The surface this binder covers is a mix of grease and positive charge. One side is a long target helix carrying both aromatic and basic side chains. Beside it lies a loop with oily residues, and next to that are the edges of a few strands. The target is a lecithin retinol acyltransferase family protein from Clostridia, and the binder is an 87-residue minibinder. Structures and effects on binding here are all computed, plausible estimates from a prediction model rather than laboratory measurements.

Target sequence: MKWVYRECQYGDIIRVKLGSVYHYGIFASEDEVIAFGLPPTAENLKNQQDIKVLATDIDVFSCGNMIETAQLTLNEKRKRQSPDKTVSAARARIGEGSYNLIHNNCEHFVNEIVFGKKISEQELEVRRKWMRFHENKEGL

Starting binder sequence: QSFEEKLKKLGLSDEAIEALLNIKEEVKNGLLSEEQFVNKVQSVMQKNLAEAAEKGIEITAGFYSIEMDVVFLLLDELNEEVEKENQ

The two are predicted to dock like this:
Amino acid sequence: MKWVYRECQYGDIIRVKLGSVYHYGIFASEDEVIAFGLPPTAENLKNQQDIKVLATDIDVFSCGNMIETAQLTLNEKRKRQSPDKTVSAARARIGEGSYNLIHNNCEHFVNEIVFGKKISEQELEVRRKWMRFHENKEGL
Amino acid sequence: QSFEEKLKKLGLSDEAIEALLNIKEEVKNGLLSEEQFVNKVQSVMQKNLAEAAEKGIEITAGFYSIEMDVVFLLLDELNEEVEKENQ
Repeated sequence: MKWVYRECQYGDIIRVKLGSVYHYGIFASEDEVIAFGLPPTAENLKNQQDIKVLATDIDVFSCGNMIETAQLTLNEKRKRQSPDKTVSAARARIGEGSYNLIHNNCEHFVNEIVFGKKISEQELEVRRKWMRFHENKEGL
Repeated sequence: QSFEEKLKKLGLSDEAIEALLNIKEEVKNGLLSEEQFVNKVQSVMQKNLAEAAEKGIEITAGFYSIEMDVVFLLLDELNEEVEKENQ
């Protein structure tokens, strides 16, 4: 898939860059973006004791950053859940917790909802760096 | 620029930096799994961010998600150290 700056459409995967990583969500409307966790503003950190799947408006999701929308390949469009099923599945998971950087993050959430695959490129990068360190430590 | 200086530029407290350096040494000594490492870093970072929020420090977009940035920085430092040791 590619990431583009276009008007968000119902059932789109959207993201914003936060530091060197991304925060991901499912777009239903400008008043309903469903994501695992809030952007960590000072207010959100004070109010967020457990990171949960929740809905916000798009301005809360973006935190003033530019929103990137997933542009799917033809193969990905064929494999994805429909927009209606995507939004319904995301809404059904509102309130879920147990956030984890490597097992259950916002990227895992959107990929599981849209493609049925609980994967994260950020997790894979951690794994690559971890494996490289241990291989080098052992002289491999 | 030293590794500690990189962490300080992220706005981390001295206590958080010390905790992260201890985590790095635990990894280097083979004491942690990948999961244990990430969870310990996340715990330190959540505490540091909560303390900043209590002090009324404005949290910008570049400040959050630093948990993963710190994970990457620690792993990059560990890799650099072991590569130098293997030379």

On the target's long helix, Val126, Trp130 and Phe133 offer hydrophobic surface, while Arg127, Lys129 and Arg132 bring positive charge. The neighboring loop presents Asn100, Leu101, Ile102 and His103, and the strands add Val21 and His23. The binder meets all this mainly with its helices 3 and 4. The starting binder is the first incumbent; each design below changes the incumbent of the moment.

The first design makes two swaps on the binder's helix 3, E34W and L49Y. Glu34 faces the target's long helix, and Leu49 sits further along. What do two aromatic rings do here?

Result: the pair comes out behind in the prediction, so the incumbent stays. Glu34 had a salt bridge with the target's Arg127 and lay against Trp130. Trp34 gives up the salt bridge but touches Ile102, Val126, Arg127 and Trp130, while Tyr49 still rests on Leu45, as Leu49 did. Bulk at position 34 may fit poorly, but the two swaps aren't separated.

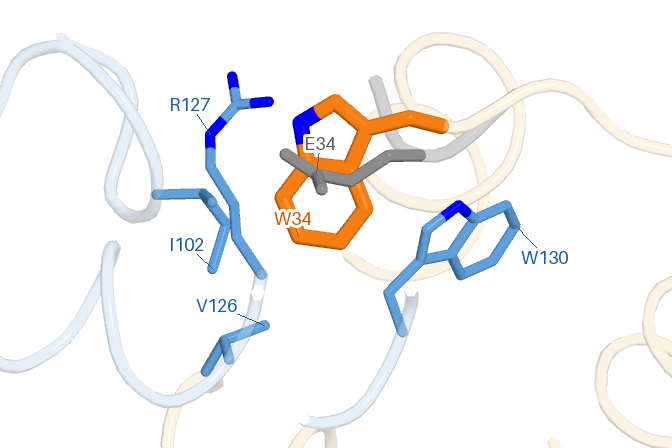
E34W, with the old side chain in gray, the new one in orange and the target's Ile102, Val126, Arg127 and Trp130 in blue. Each close-up shows one of several predicted models, with close polar atoms joined by dashes; a bond that most other predictions lack is treated as absent in the text.

Next comes L75R, in the middle of the binder's helix 4, facing the target's long helix. Can a long, positively charged side chain replace a greasy one?

Result: the swap is computed to be strongly unfavorable and is dropped. Leu75 nestles against the target's Val126, Lys129 and Trp130. With Arg75 the model no longer settles on a reliable placement. A likely reason is that a positive charge is unwelcome beside hydrophobic residues and Lys129, itself positive.

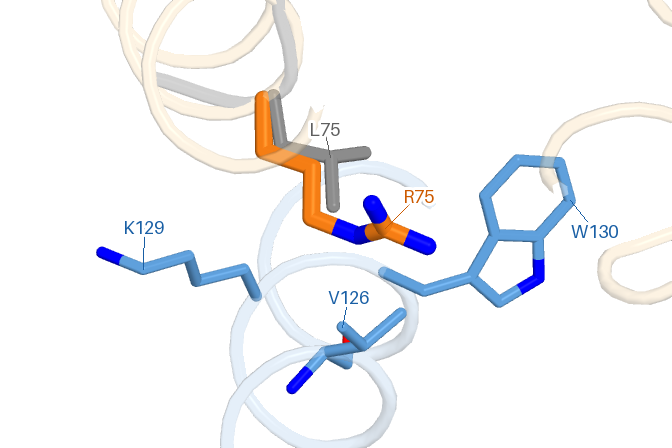
L75R laid onto the earlier design's pose, near the target's Val126, Lys129 and Trp130.

Q42N shortens a polar side chain on helix 3, beside the target's loop. Does losing that length matter?

Result: the swap is predicted to be neutral, and the incumbent is kept. Gln42 lies on the target's Leu101; Asn42 instead meets Ser98 and Asn104, and the whole binder shifts. Val38 loses Leu101, while Glu35 picks up Tyr99 and Gln46 picks up Ile51. These gains and losses may roughly cancel.

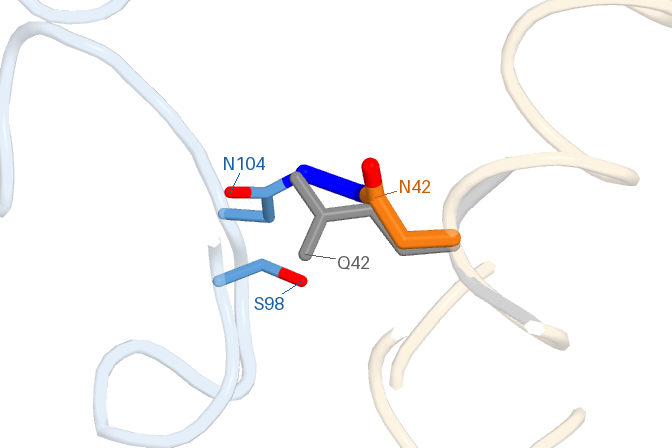
Q42N, with the old binder laid onto the new pose, near the target's Ser98 and Asn104.

L78F puts an aromatic ring on helix 4, one turn beyond Leu75. Would a larger hydrophobic group serve better?

Result: predicted affinity is lower, and Leu78 stays. Leu78 sits against the target's Phe133, but the model finds no dependable placement for the Phe78 version. Perhaps the extra size doesn't fit, though with no trustworthy pose that remains a guess.

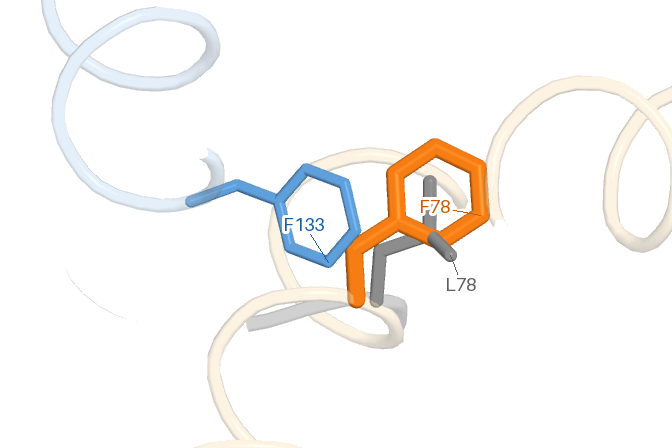
L78F, near the target's Phe133.

E67F trades a charged side chain for an aromatic one near the start of helix 4. Does it pay to add grease facing the loop?

Result: no real change is expected, so the incumbent holds. Glu67 only grazes the target's Leu101, whereas Phe67 lies firmly on it. Yet Val38 and Met68 both lose their contact with Leu101, and Met68 also leaves Val126 while gaining Ile102. The new ring seems to replace contacts more than add to them.

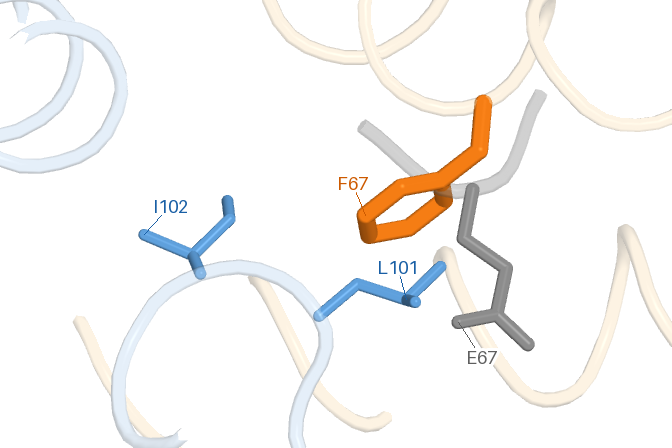
E67F, near the target's Leu101 and Ile102.

Two swaps arrive together in the next design: E34I on helix 3 and V82I toward the end of helix 4. What happens when both positions carry the same branched, greasy side chain?

Result: the pair is expected to help by a large margin and becomes the new incumbent. Glu34's salt bridge with the target's Arg127 disappears, but Ile34 still touches Arg127 and Trp130 and adds Ile102. Ile82 keeps Val82's contacts with Phe133, Asn136 and Lys137. Better hydrophobic packing is the likely reason, though this design can't divide the credit.

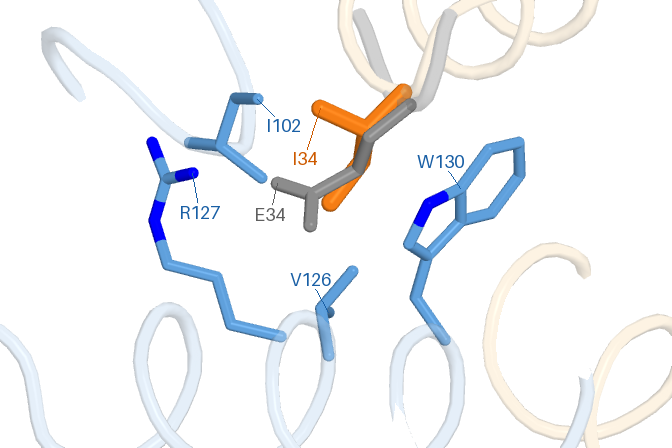
E34I, near the target's Ile102, Val126, Arg127 and Trp130.

D69Q, on helix 4 beside the target's strand edge, replaces a short acid with a longer, neutral amide. Is the negative charge needed?

Result: the swap comes out ahead in the prediction and is carried forward. Asp69 hydrogen-bonds to the target's Ser20, both backbone and side chain. Gln69 reaches the backbone of Leu18 instead and also lies against Gly19 and Val21. The longer side chain probably allows a polar bond and packing at once.

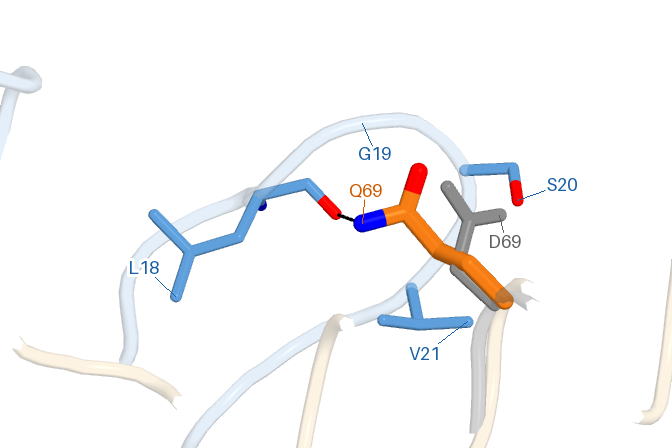
D69Q, near the target's Leu18, Gly19, Ser20 and Val21.

A50W places the largest side chain on helix 3, where small Ala50 grazes the target's Leu45 and Lys46. Does filling that space strengthen the edge?

Result: predicted affinity is about level, and the incumbent remains. Trp50 hydrogen-bonds to the backbone of Leu45 and Lys46 and rests on Lys46 and Gln48, while Tyr64 gains Ile51. So many new contacts with no predicted gain suggest a cost that the contact list doesn't show.

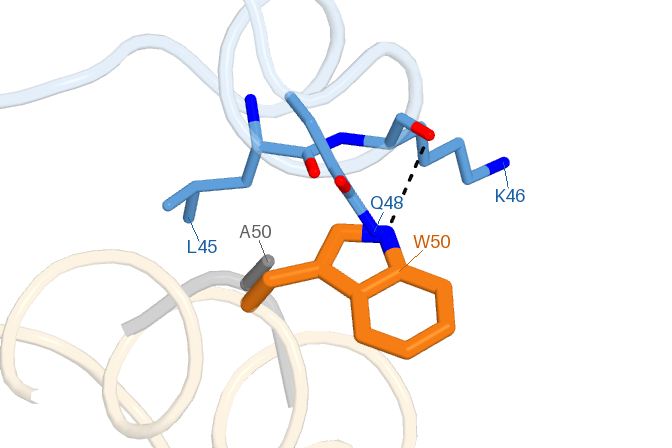
A50W, near the target's Leu45, Lys46 and Gln48.

E67A returns to position 67 and strips the side chain down to a single methyl group. How much was Glu67 doing?

Result: the swap is computed to be neither favorable nor unfavorable, and Glu67 is retained. In the current incumbent Glu67 lies on the target's Leu101, and Ala67 does too. The charge and length of Glu67 appear to matter little.

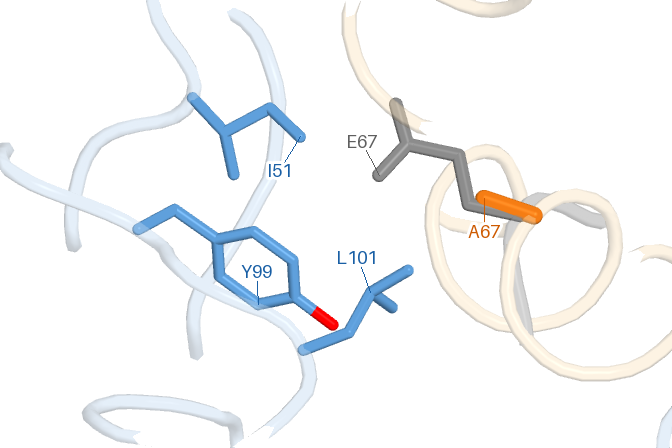
E67A, near the target's Ile51, Tyr99 and Leu101.

I34V removes just one carbon from the side chain at position 34. Can so small a trim be felt?

Result: it is predicted to be highly deleterious, and Ile34 stays. Val34 keeps the target's Trp130 and gains Leu101, but loses Ile102 and Arg127. The binder also shifts: Val38 leaves Ile102, and the hydrogen bonds from Asn39 to Asn100 and from Gln42 to the backbone of Leu101 vanish. Val34 may be too short to hold this arrangement.

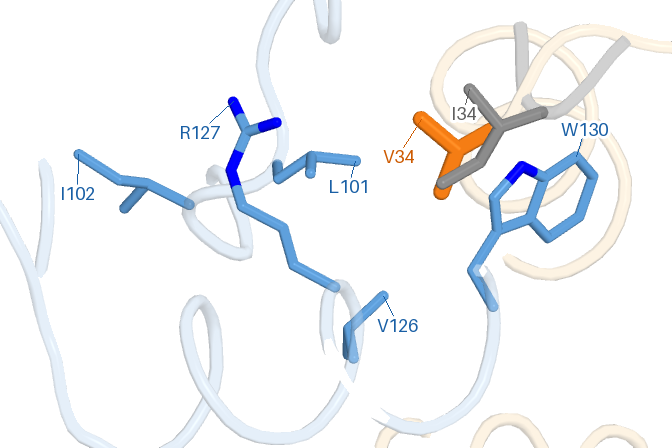
I34V, near the target's Leu101, Ile102, Val126, Arg127 and Trp130.

E35V, right beside it on helix 3, swaps an acid for a small greasy side chain. Is the polar group needed here?

Result: the swap is expected to hurt badly, so the incumbent stands. Glu35 hydrogen-bonds to the target's His103 and rests against it, while Val35 merely brushes Leu101. The pose moves as well, costing Asn39 its bond to Asn100 and Gln42 its contacts with Leu101. Valine can't replace the polar partner that His103 loses.

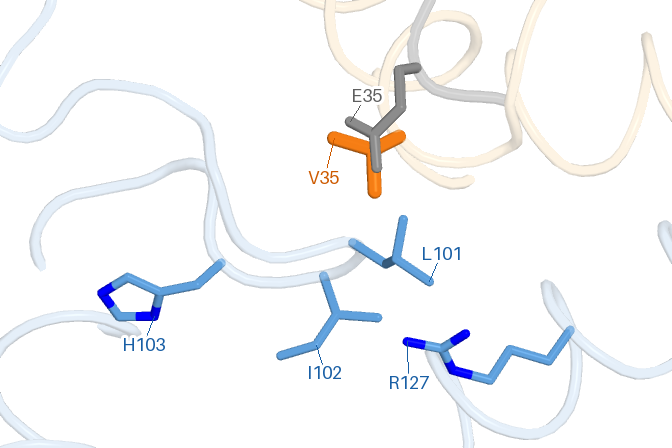
E35V, near the target's Leu101, Ile102, His103 and Arg127.

S33V lies in the loop just before helix 3, at the fringe of the interface. Could a residue that hardly meets the target still matter?

Result: predicted affinity is much lower, and Ser33 is kept. Both Ser33 and Val33 only skim the target's Trp130, so direct contact doesn't explain the drop. The binder does shift, and helix 4 suffers: Tyr64 loses His23, Ser65 loses Leu18 and Met68 loses Val21. What triggers the shift is unclear.

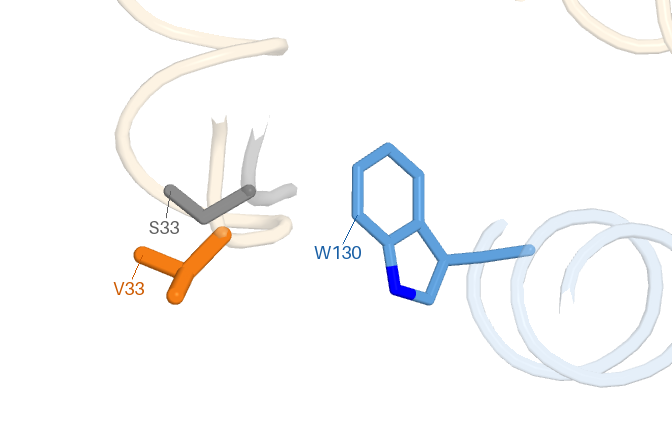
S33V, near the target's Trp130.

N39I turns a polar residue on helix 3 into a greasy one, facing the target's loop. What is its hydrogen bond worth?

Result: the prediction calls this swap neutral, and the incumbent is unchanged. Asn39 bonds to the target's Asn100; Ile39 loses that bond and only skims the same residue. The bond seems to contribute little by itself, or its loss is offset elsewhere.

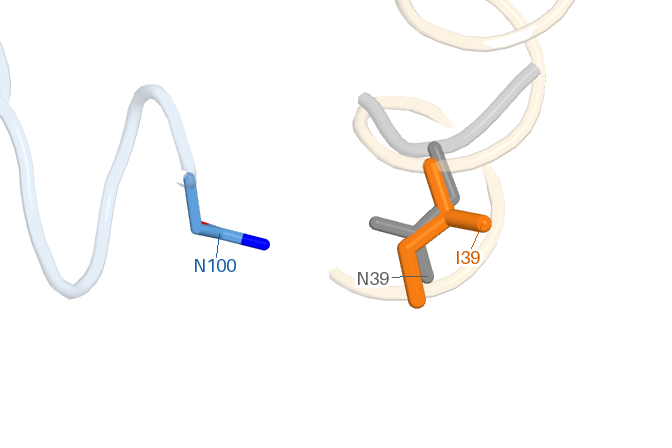
N39I, near the target's Asn100.

F37R replaces an aromatic ring on helix 3 with a long positive side chain. Can charge stand in for a ring at this spot?

Result: it is computed to be very unfavorable, and Phe37 remains. Phe37 packs on the target's Trp130, which Arg37 scarcely touches. Glu35 gains a salt bridge with Arg127 and contact with Ile102, and Glu83 gains a bond to Asn136, yet these don't make up for it. Losing the hydrophobic contact with Trp130 is the likeliest reason.

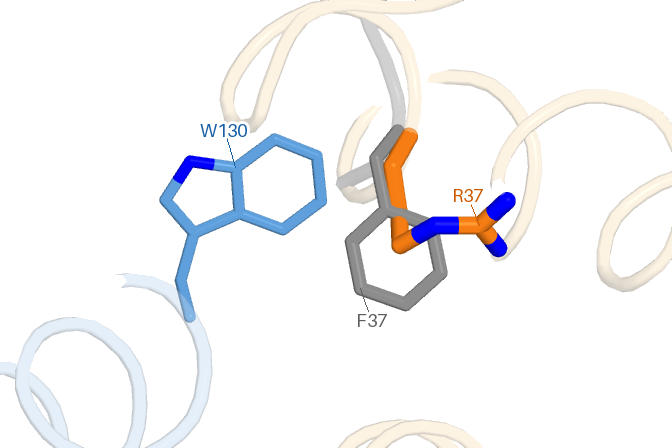
F37R, near the target's Trp130.

D76Y exchanges an acid on helix 4 for a large aromatic side chain, next to the target's basic residues. Does the ring find a partner?

Result: the swap falls far behind in the prediction, and Asp76 is kept. Asp76 forms a salt bridge with the target's Lys129, whereas Tyr76 makes no lasting contact. Met68 also loses Gln122 and Val126. Giving up a negative charge opposite a lysine plausibly accounts for much of this.

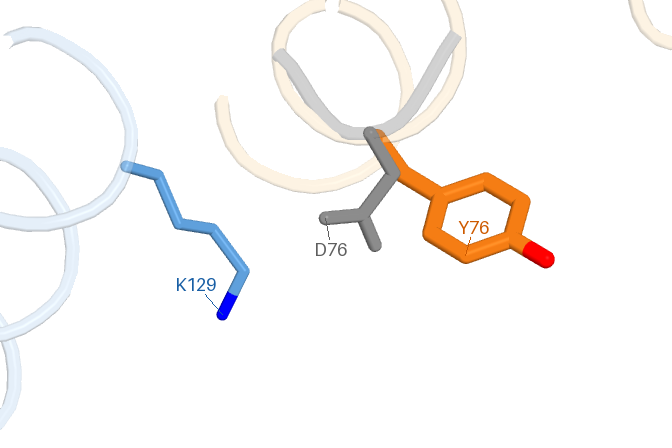
D76Y, near the target's Lys129.

Y64I sits at the start of helix 4, over the target's strands, and trades an aromatic ring for a compact branched chain. Is the ring worth keeping?

Result: the swap is predicted to be beneficial, and Ile64 joins the incumbent. Tyr64 touches the target's His23, Tyr99 and Cys106. Ile64 keeps the first two, gives up Cys106 and adds Phe36 and Ile51, while Val71 gains Leu101. A compact, wholly nonpolar side chain probably suits these hydrophobic neighbors better.

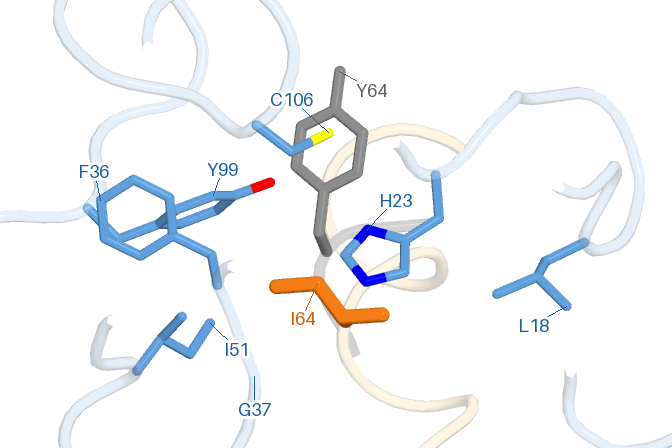
Y64I, near the target's Leu18, His23, Phe36, Gly37, Ile51, Tyr99 and Cys106.

A53L enlarges a small side chain on helix 3, near the same edge as Ala50. Does more grease help here?

Result: predicted affinity hardly moves, and Ala53 stays. Ala53 just grazes the target's Leu45, while Leu53 rests on both Leu45 and Gln49. The added contact apparently brings little benefit at this edge.

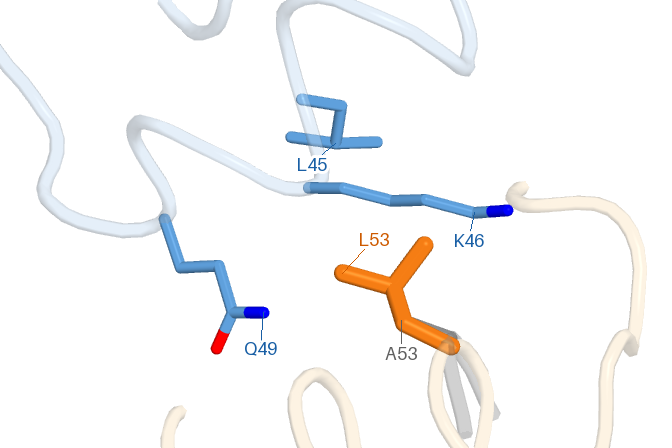
A53L, near the target's Leu45, Lys46 and Gln49.

Another double design joins F63T and M68F, both on helix 4. One swap removes a ring and the other introduces one. How does the exchange balance out?

Result: the pair is expected to hurt severely, and the incumbent is kept. Phe63 packs on the target's Leu38, but Thr63 has no lasting contact. Phe68 keeps all of Met68's contacts, with Val21, Leu101, Gln122 and Val126, and adds Asn105. Nearby, Ala61 loses Val60, and Ile64 loses His23 and Phe36. The lost packing around Phe63 may be to blame, but the swaps aren't tested apart.

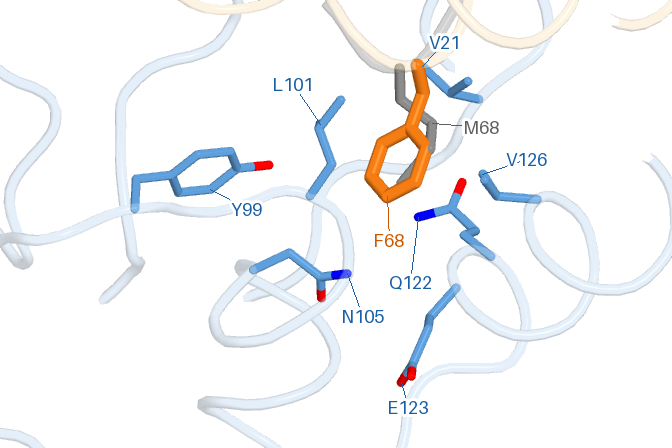
M68F, near the target's Val21, Tyr99, Leu101, Asn105, Gln122, Glu123 and Val126.

The overall best is therefore the incumbent that carries E34I, V82I, D69Q and Y64I. Its predicted affinity is far higher than the starting binder's, and its modelled interface is confident.

Final binder sequence: QSFEEKLKKLGLSDEAIEALLNIKEEVKNGLLSIEQFVNKVQSVMQKNLAEAAEKGIEITAGFISIEMQVVFLLLDELNEEIEKENQ

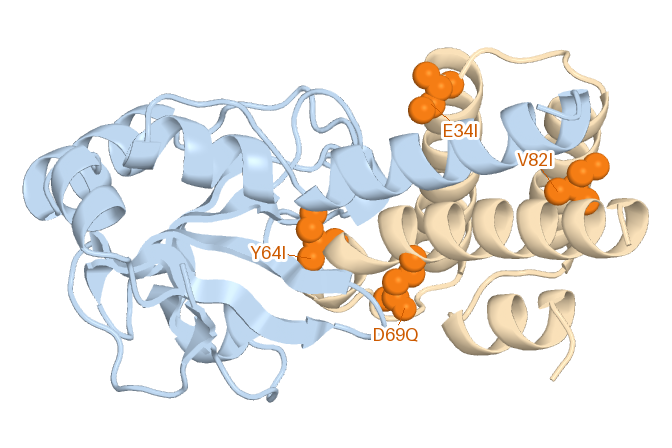
The whole final complex, with the target in pale blue, the binder in pale orange and the side chains that differ from the start as orange spheres.

What does this target want from a binder? The predictions favor a hydrophobic stripe against its long helix. Phe37, Leu75 and Leu78 cover Trp130, Phe133 and their neighbors, and the swaps tried there, to arginine or a bulkier ring, all come out behind. At position 34 isoleucine is favored: valine is much worse, and tryptophan falls short in a design that also changed Leu49. Ile82 belongs to a successful pair, so its own share is unknown.

Polar groups are favored where they have a definite partner. Asp76 suits Lys129, Glu35 suits His103, and Gln69 reaches the backbone of Leu18 better than Asp69 serves Ser20. Over the strands, compact Ile64 is preferred to tyrosine. Phe63 and Met68 are best left alone, though only their joint replacement was modelled.

Positions 39, 42, 50, 53 and 67 tolerate the swaps tried, so extra contacts there promise little. The predictions advise against positive charge at positions 37 and 75, against losing the acids at 35 and 76, and against valine at Ser33, even though that residue hardly touches the target.